# Minibinder design against a Marinitoga phosphohydrolase

The binder covered a largely helical surface of a Marinitoga phosphohydrolase, where leucines, isoleucines and phenylalanines lay among lysines and asparagines. All structures, and the direction of every change in binding, came from computation and were not checked by experiment.

Target sequence: MGDISLFLGKQIELDELKLKGLYYGAKIHDLGKIFIPENILLKKGPLNENEWKIIKKHTKFGLILLNNINIFPFSNAGKIIISHHENWDGSGYPYGLSKDEIPIEGRIVAIVDTLIALMSKKVYRNAYSFEEAVEIIKSDSGKRFDPDLIDIFIKNKITIKKIINKNIESNN

Starting binder, 83 residues: SEEMKRELRRKFRNMKKVVAENLDEVVANPKEEEVDESMTPEQLSKQMFREQYIAQGLDADPKKVEKLFNKKLDMALDVLLNA

In silico complex, binder last:
Amino acid sequence: MGDISLFLGKQIELDELKLKGLYYGAKIHDLGKIFIPENILLKKGPLNENEWKIIKKHTKFGLILLNNINIFPFSNAGKIIISHHENWDGSGYPYGLSKDEIPIEGRIVAIVDTLIALMSKKVYRNAYSFEEAVEIIKSDSGKRFDPDLIDIFIKNKITIKKIINKNIESNN
Amino acid sequence: SEEMKRELRRKFRNMKKVVAENLDEVVANPKEEEVDESMTPEQLSKQMFREQYIAQGLDADPKKVEKLFNKKLDMALDVLLNA
């Protein structure tokens, strides 16, 4: 997660401070999920409106926790935590930000989080292959994802696959 | 750094302390509140515990729920310490 996000940040020439925030923010982006009740987080069926509202709170839980810790490198990760579920077309949460309103770090992590999630086995489906996940992500260019970042993601997919395969071997 | 880790541990101990000191208040008035970016760590700790208590059931033993919540705080601390 962090390694792929860092790689993409380097391809768009983010400065060193942003790269550090990106790396750590990507690693801890779902920190707030620890505080979501397990019966909601691990539910096998559809979530109702109240359950969905609770799940969405994890971004704000993470932001508030990190803002009050205020310890570098975590102090710069808050942008990612609050924004990684915002969608390029404005259909995301918690604020419904669109396009350039979304911090670039959040736009990067949205792609990488989706890639890792698609390649992970879920209760309701088996994992997608890397190639399948890439096609699903590509189909959402300009909707969920920043189209310029998708172009960079596709251009570098071989290197990204290598990073994933190296991480899988470590998690044996 | 060691200074960073010491500060993280201190902040998480304070959050546990806030929940312990306000346990009776939270149990007596289990209201869900909107999470707001202006919340202090104390307000966040109480709200996160309140949501955990409601999920376990309002007749749950508050001491058992506090123990569970403190485990979740330890998990979050471990994530940050090993990040």

Each round began from the current lead, and its swaps were carried forward only where stated. Swapped residues always belonged to the binder, and the residues they touched to the target.

1. Glu7→Arg, Leu8→Met and Val79→Phe replaced residues touching Ile71, Ile69/Ile71 and Leu31, respectively. Computed binding held level. Arg7 kept Ile71, Met8 traded Ile69 for Phe74, and Phe79 added Ile28, all without net benefit.

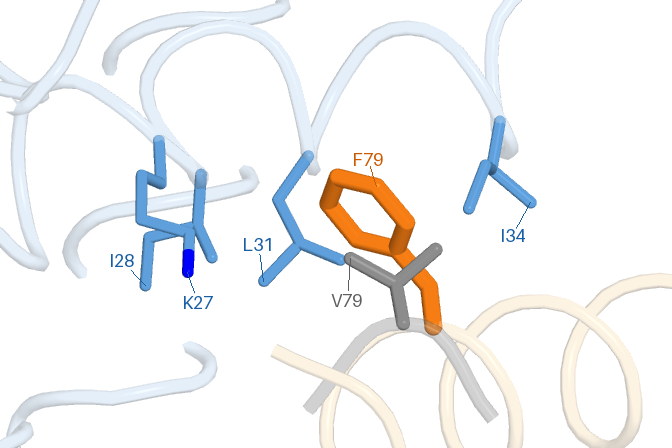
Val79→Phe beside target Lys27, Ile28, Leu31 and Ile34, with the old side chain gray, the new one orange and target residues blue. These views use one predicted model apiece and draw its polar contacts as dashes; the discussion ignores those that don't recur across predictions.

2. Phe12→Glu and Met48→Leu altered residues resting on Leu65/Ile69 and Phe35/Phe61, respectively. Computed binding went down sharply. No reliable pose emerged, possibly because a charge now faced hydrophobic side chains.

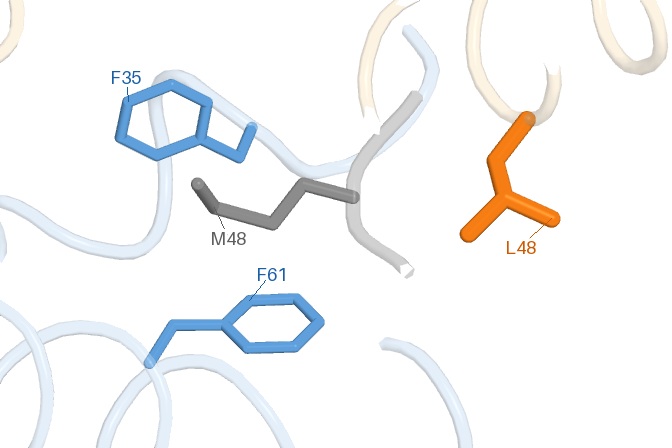
Met48→Leu, overlaid on the earlier pose, with target Phe35 and Phe61.

3. Glu34→Val, Asp36→Glu and Pro41→Ser came next. Glu34 had no steady partner, Asp36 grazed Ile64, and Pro41 lay against Asn68. Computed binding was essentially unchanged. Ser41 made a backbone hydrogen bond to Asn68, while both loop positions remained peripheral.

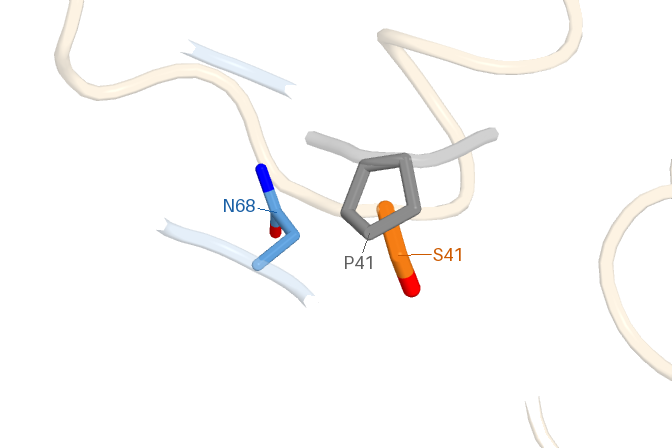
Pro41→Ser beside target Asn68.

4. Gln56→Glu and Leu81→Glu changed two residues without lasting target contacts. Computed binding went up, and both entered the current lead. Glu56 reached Pro37, while Glu81 stayed off the interface. The added contact or a more polar helix surface may have helped.

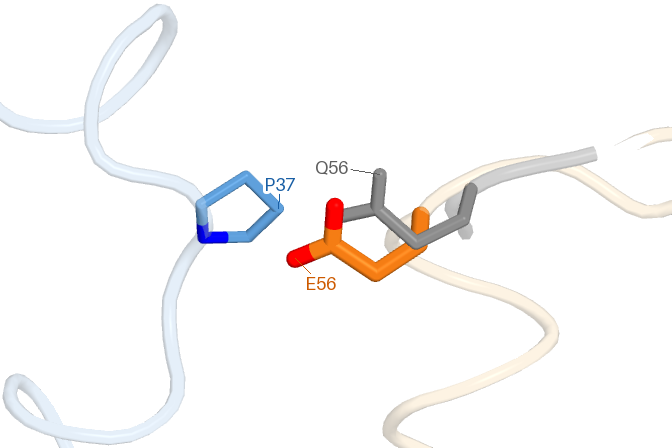
Gln56→Glu by target Pro37, with the old binder overlaid on the new pose.

5. Leu44→Met and Ala83→Glu replaced a leucine touching Ile64, Asn67 and Asn68 and an alanine touching Phe74. Computed binding went down. The binder shifted, with Met44 meeting Phe35, Phe61, Ile64 and Leu65, and Glu83 making a backbone hydrogen bond to Lys27. Several hydrophobic contacts of the binder's first helix were lost, perhaps outweighing those gained.

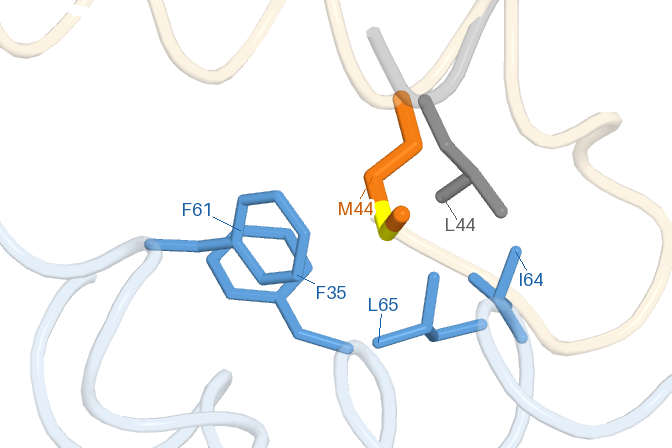
Leu44→Met among target Phe35, Phe61, Ile64 and Leu65, with the old binder overlaid on the new pose.

6. Phe12→Trp and Leu80→Gln changed residues lying against Leu65/Ile69 and Leu31/Phe74, respectively. The pair sent computed binding far down. The binder could not be placed reliably; tryptophan may have been too bulky, or glutamine too polar for its oily surroundings.

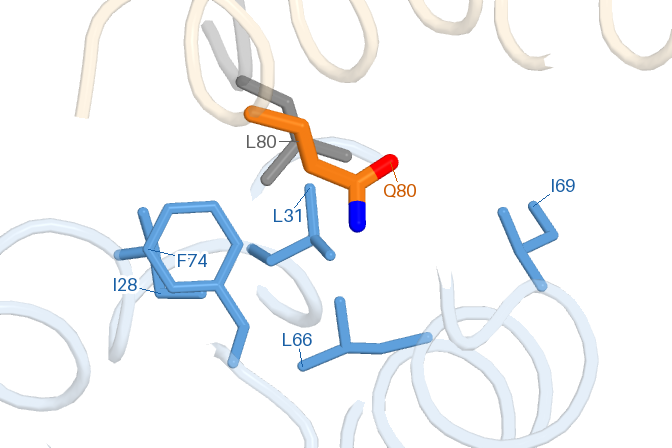
Leu80→Gln near target Ile28, Leu31 and Phe74.

7. Leu73→Arg, Met75→Ser and Val79→Ala altered third-helix residues touching Phe35, Ile34 and Leu31, respectively. Computed binding fell. In a shifted pose, Arg73 had no steady partner, Ser75 kept Ile34, and Ala79 only brushed Ile28 and Leu31. Thinning this hydrophobic face probably loosened the fit.

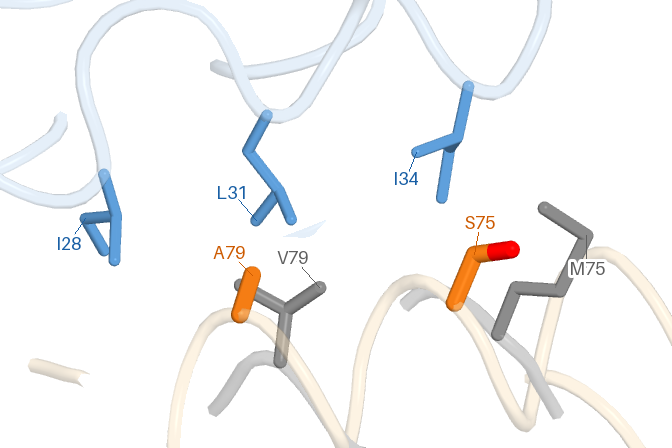
Val79→Ala and Met75→Ser with target Ile28, Leu31 and Ile34.

8. Glu7→Asp, Pro41→Gly and Leu80→Arg replaced residues contacting Ile71, Asn68 and Leu31/Phe74, respectively. Computed binding dropped steeply, leaving no dependable pose. Burying arginine's charge was a plausible cause, though glycine could also have weakened the second helix.

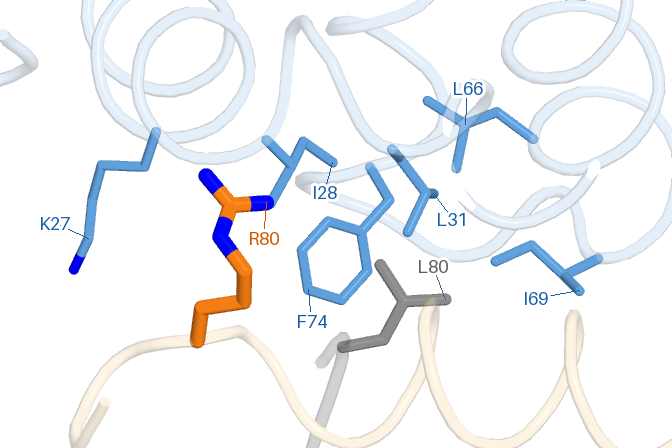
Leu80→Arg, overlaid on the earlier pose, near target Ile28, Leu31 and Phe74.

9. This round combined Glu7→Arg, Glu51→Arg and Gln52→Phe. Glu7 had touched Ile71, Glu51 had salt-bridged Lys57 and touched Phe61, and Gln52 had hydrogen-bonded to the Phe35 backbone. Computed binding went up, and all three were kept. Arg7 stayed on Ile71, Phe52 met Phe35 and Phe61, and Arg51 lay along Phe61 and Ile64 despite the like charge of target Lys60 nearby. Elsewhere, binder Glu34 and Lys72 gained salt bridges to Lys60 and Glu38. Aromatic packing plausibly contributed, but no swap was tested alone.

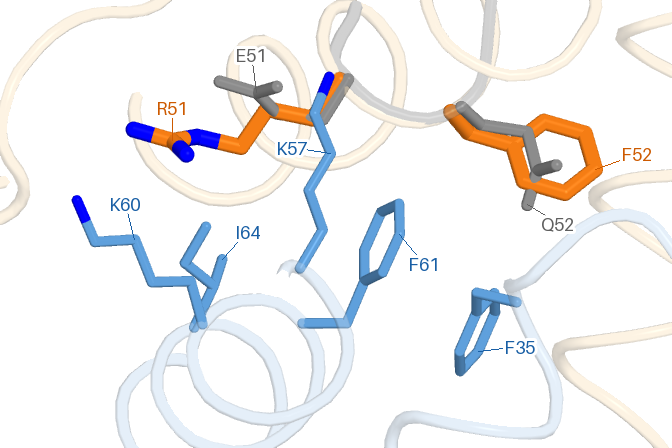
Glu51→Arg and Gln52→Phe with target Phe35, Lys57, Lys60, Phe61 and Ile64.

10. Lys11→Arg, Arg51→Tyr and Phe52→Met changed residues resting on Ile69, Phe61/Ile64 and Phe35/Phe61, respectively. Together they brought computed binding down. Arg11 added a hydrogen bond to the Ile69 backbone and Tyr51 touched Lys60, Phe61 and Ile64, but Met52 reached only Phe61. Losing the ring that spanned both phenylalanines may have been the cost.

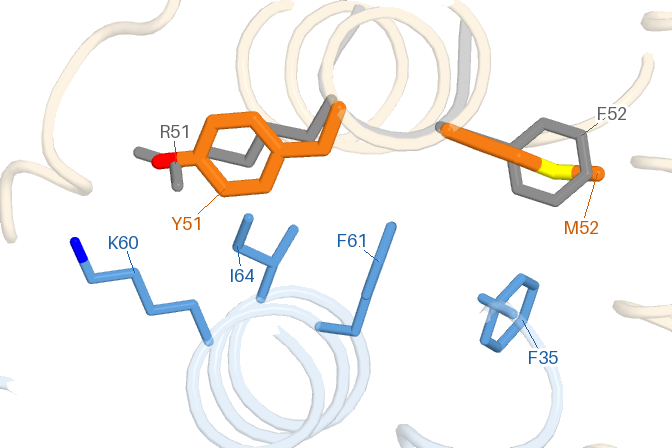
Arg51→Tyr and Phe52→Met with target Phe35, Lys60, Phe61 and Ile64.

11. Leu44→Trp, Ser45→Gln and Gln47→Tyr all lay in the second helix. Leu44 had touched Ile64, Asn67 and Asn68, Ser45 had hydrogen-bonded to Asn68, and Gln47 had no regular partner. Computed binding went down. Gln45 kept the bond and Tyr47 reached Ile64, while Trp44 lay on Lys60 and Ile64. Its bulk may explain why binder Glu34 lost its links to Lys60 and Tyr95.

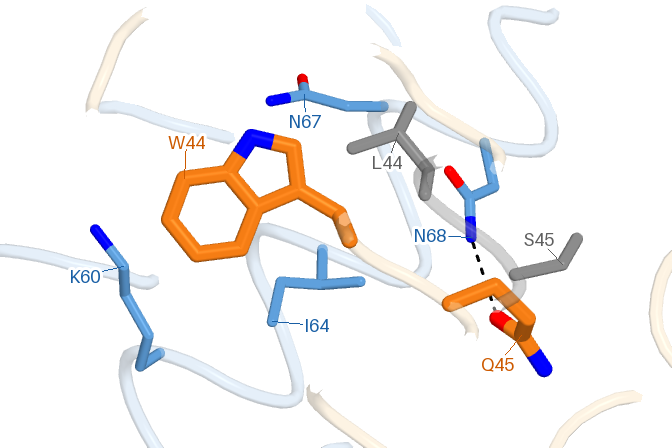
Leu44→Trp and Ser45→Gln with target Lys60, Ile64, Asn67 and Asn68.

12. Leu8→Gln, Leu44→Ile and Leu80→Pro replaced leucines against Ile71/Phe74, Ile64/Asn67/Asn68 and Ile28/Leu31/Phe74, respectively. A large fall in computed binding followed, with no trustworthy pose. Proline tends to break helices and glutamine suits hydrophobic partners poorly, so either could have been responsible.

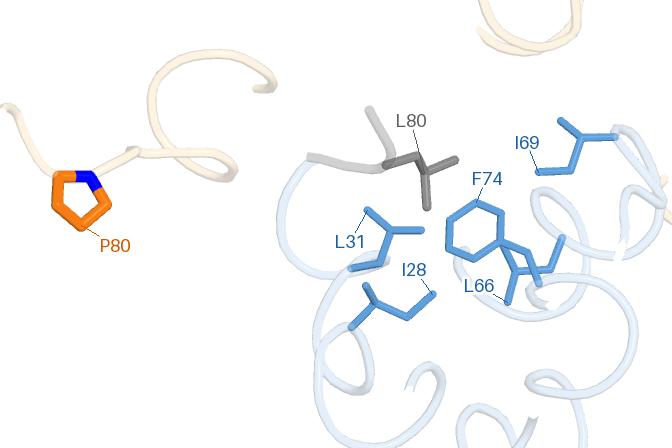
Leu80→Pro, overlaid on the earlier pose, near target Ile28, Leu31 and Phe74.

13. Glu34→Asp, Phe52→Asp and Lys72→Leu were tried together. Glu34 had bonded to Lys60 and Tyr95, Phe52 had touched Phe35 and Phe61, and Lys72 had lain across Ile34 and Phe35 while pairing with Glu38. Computed binding went far down. The pose was uncertain, but a charge beside aromatic rings and disrupted salt bridges were likely liabilities.

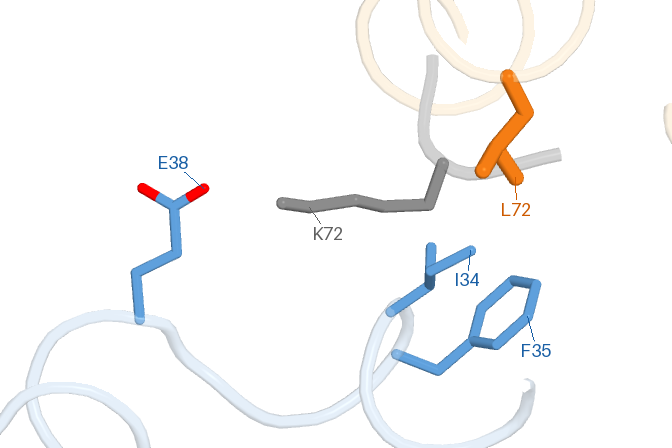
Lys72→Leu, overlaid on the earlier pose, with target Ile34, Phe35 and Glu38.

14. Met4→Tyr, Glu34→Leu and Ala55→Gln altered residues contacting Pro73, Lys60/Tyr95 and Pro37, respectively. Computed binding stayed about the same. Tyr4 met Ile71 and Phe74, and Gln55 added Ile54, Phe61 and a hydrogen bond to the Phe35 backbone. Leu34 lost both partners, so gains and losses may have cancelled.

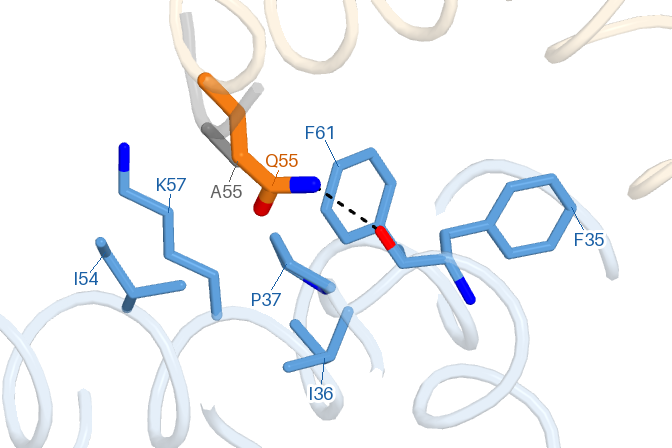
Ala55→Gln among target Phe35, Pro37, Ile54 and Phe61.

15. Leu44→Tyr, Ala60→Lys and Ala83→Val followed. Leu44 had touched Ile64, Asn67 and Asn68, Ala83 had touched Phe74, and Ala60 had no steady contact. Computed binding rose, and all three joined the current lead. Tyr44 kept those partners and hydrogen-bonded to Asn67, Val83 added Tyr24, Lys27 and Ile28, and the new lysine remained unengaged. The hydrogen bond, the fuller terminal packing or both could explain the gain.

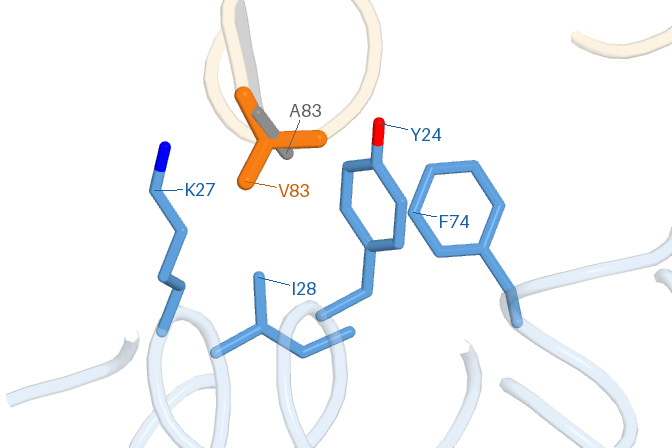
Ala83→Val with target Tyr24, Lys27, Ile28 and Phe74.

16. Val35→Ser, Glu56→Arg and Lys72→Met replaced residues contacting Ile64, Pro37 and Ile34/Phe35/Glu38, respectively. Computed binding went down steeply, and no pose was convincing. As in round 13, removing the charge that paired with Glu38 may have mattered, though other swaps accompanied it both times.

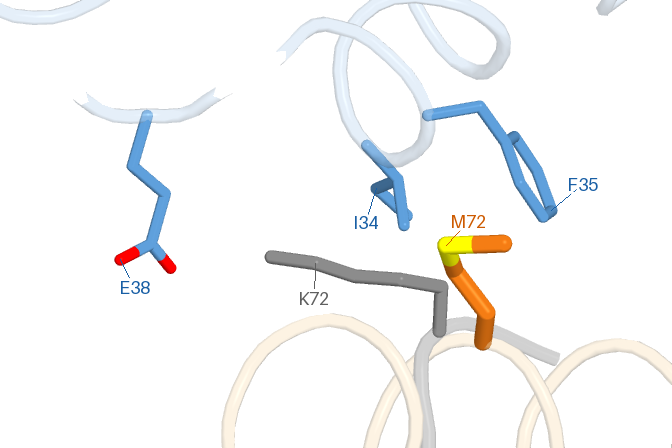
Lys72→Met, overlaid on the earlier pose, with target Ile34, Phe35 and Glu38.

17. Val35→Phe and Tyr44→Arg changed a loop valine on Ile64 and the tyrosine spanning Ile64, Asn67 and Asn68. Computed binding declined. Phe35 of the binder only skimmed Ile64, while Arg44 kept both asparagines but lost Ile64 and the hydrogen bond. Binder Arg51 also left Ile64, suggesting that covering this isoleucine mattered.

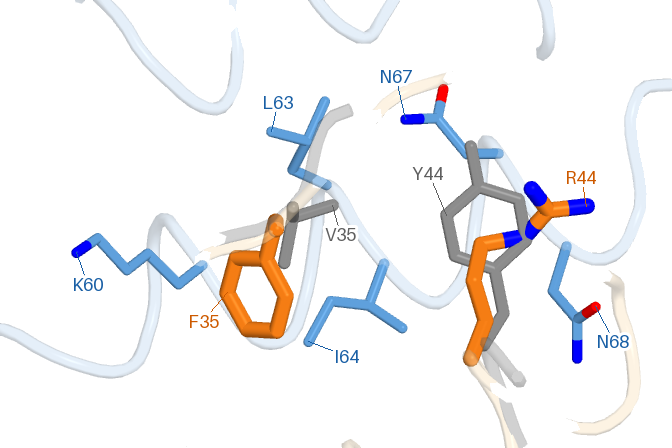
Tyr44→Arg and Val35→Phe near target Ile64, Asn67 and Asn68.

18. Arg7→Gln and Leu80→Pro replaced residues touching Ile71 and Ile28/Leu31/Phe74, respectively. Computed binding plunged, and the binder had no reliable placement. Proline probably distorted the helix end while removing leucine's hydrophobic contacts.

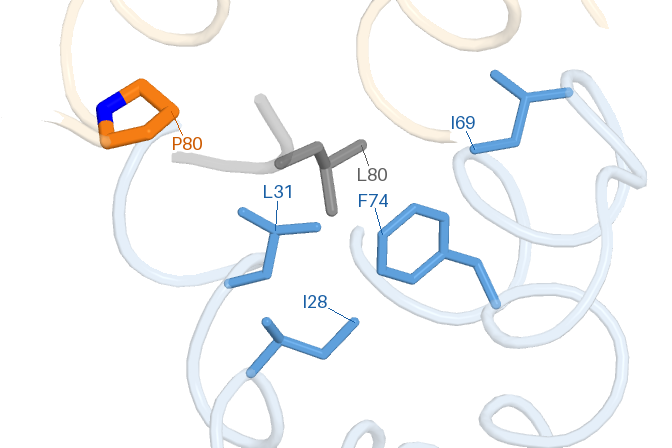
Leu80→Pro, overlaid on the earlier pose, with target Ile28, Leu31, Ile69 and Phe74.

The best design came from round 15, with computed binding far above that of the start. It carried Glu7→Arg, Leu44→Tyr, Glu51→Arg, Gln52→Phe, Gln56→Glu, Ala60→Lys, Leu81→Glu and Ala83→Val.

Final sequence: SEEMKRRLRRKFRNMKKVVAENLDEVVANPKEEEVDESMTPEQYSKQMFRRFYIAEGLDKDPKKVEKLFNKKLDMALDVLENV

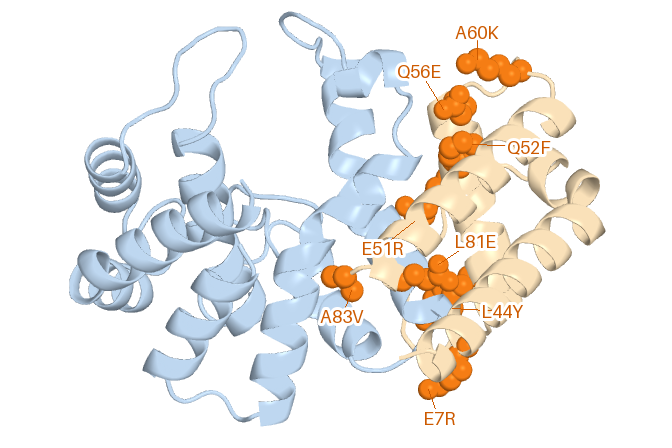
The final complex, with the target pale blue, the binder pale orange and side chains differing from the start as orange spheres.

Because swaps always came in groups, preferences at single positions remained inferences. The predictions favored broad hydrophobic coverage: binder Leu80 against target Ile28, Leu31 and Phe74; binder Phe12 against target Leu65 and Ile69; and binder Met48 and Phe52 against target Phe35 and Phe61. Nonpolar residues at binder positions 73, 79 and 83 extended that face. Around it, they favored a tyrosine at 44 that covered target Ile64 while hydrogen-bonding to Asn67, and a lysine at 72 that paired with target Glu38.

The predictions disfavored designs with polar, charged or helix-breaking residues at binder position 80, glutamate or tryptophan at 12, aspartate or methionine at 52, or an uncharged residue at 72. Size alone did not appear sufficient at 44, where designs carrying methionine, tryptophan or arginine all lost computed binding.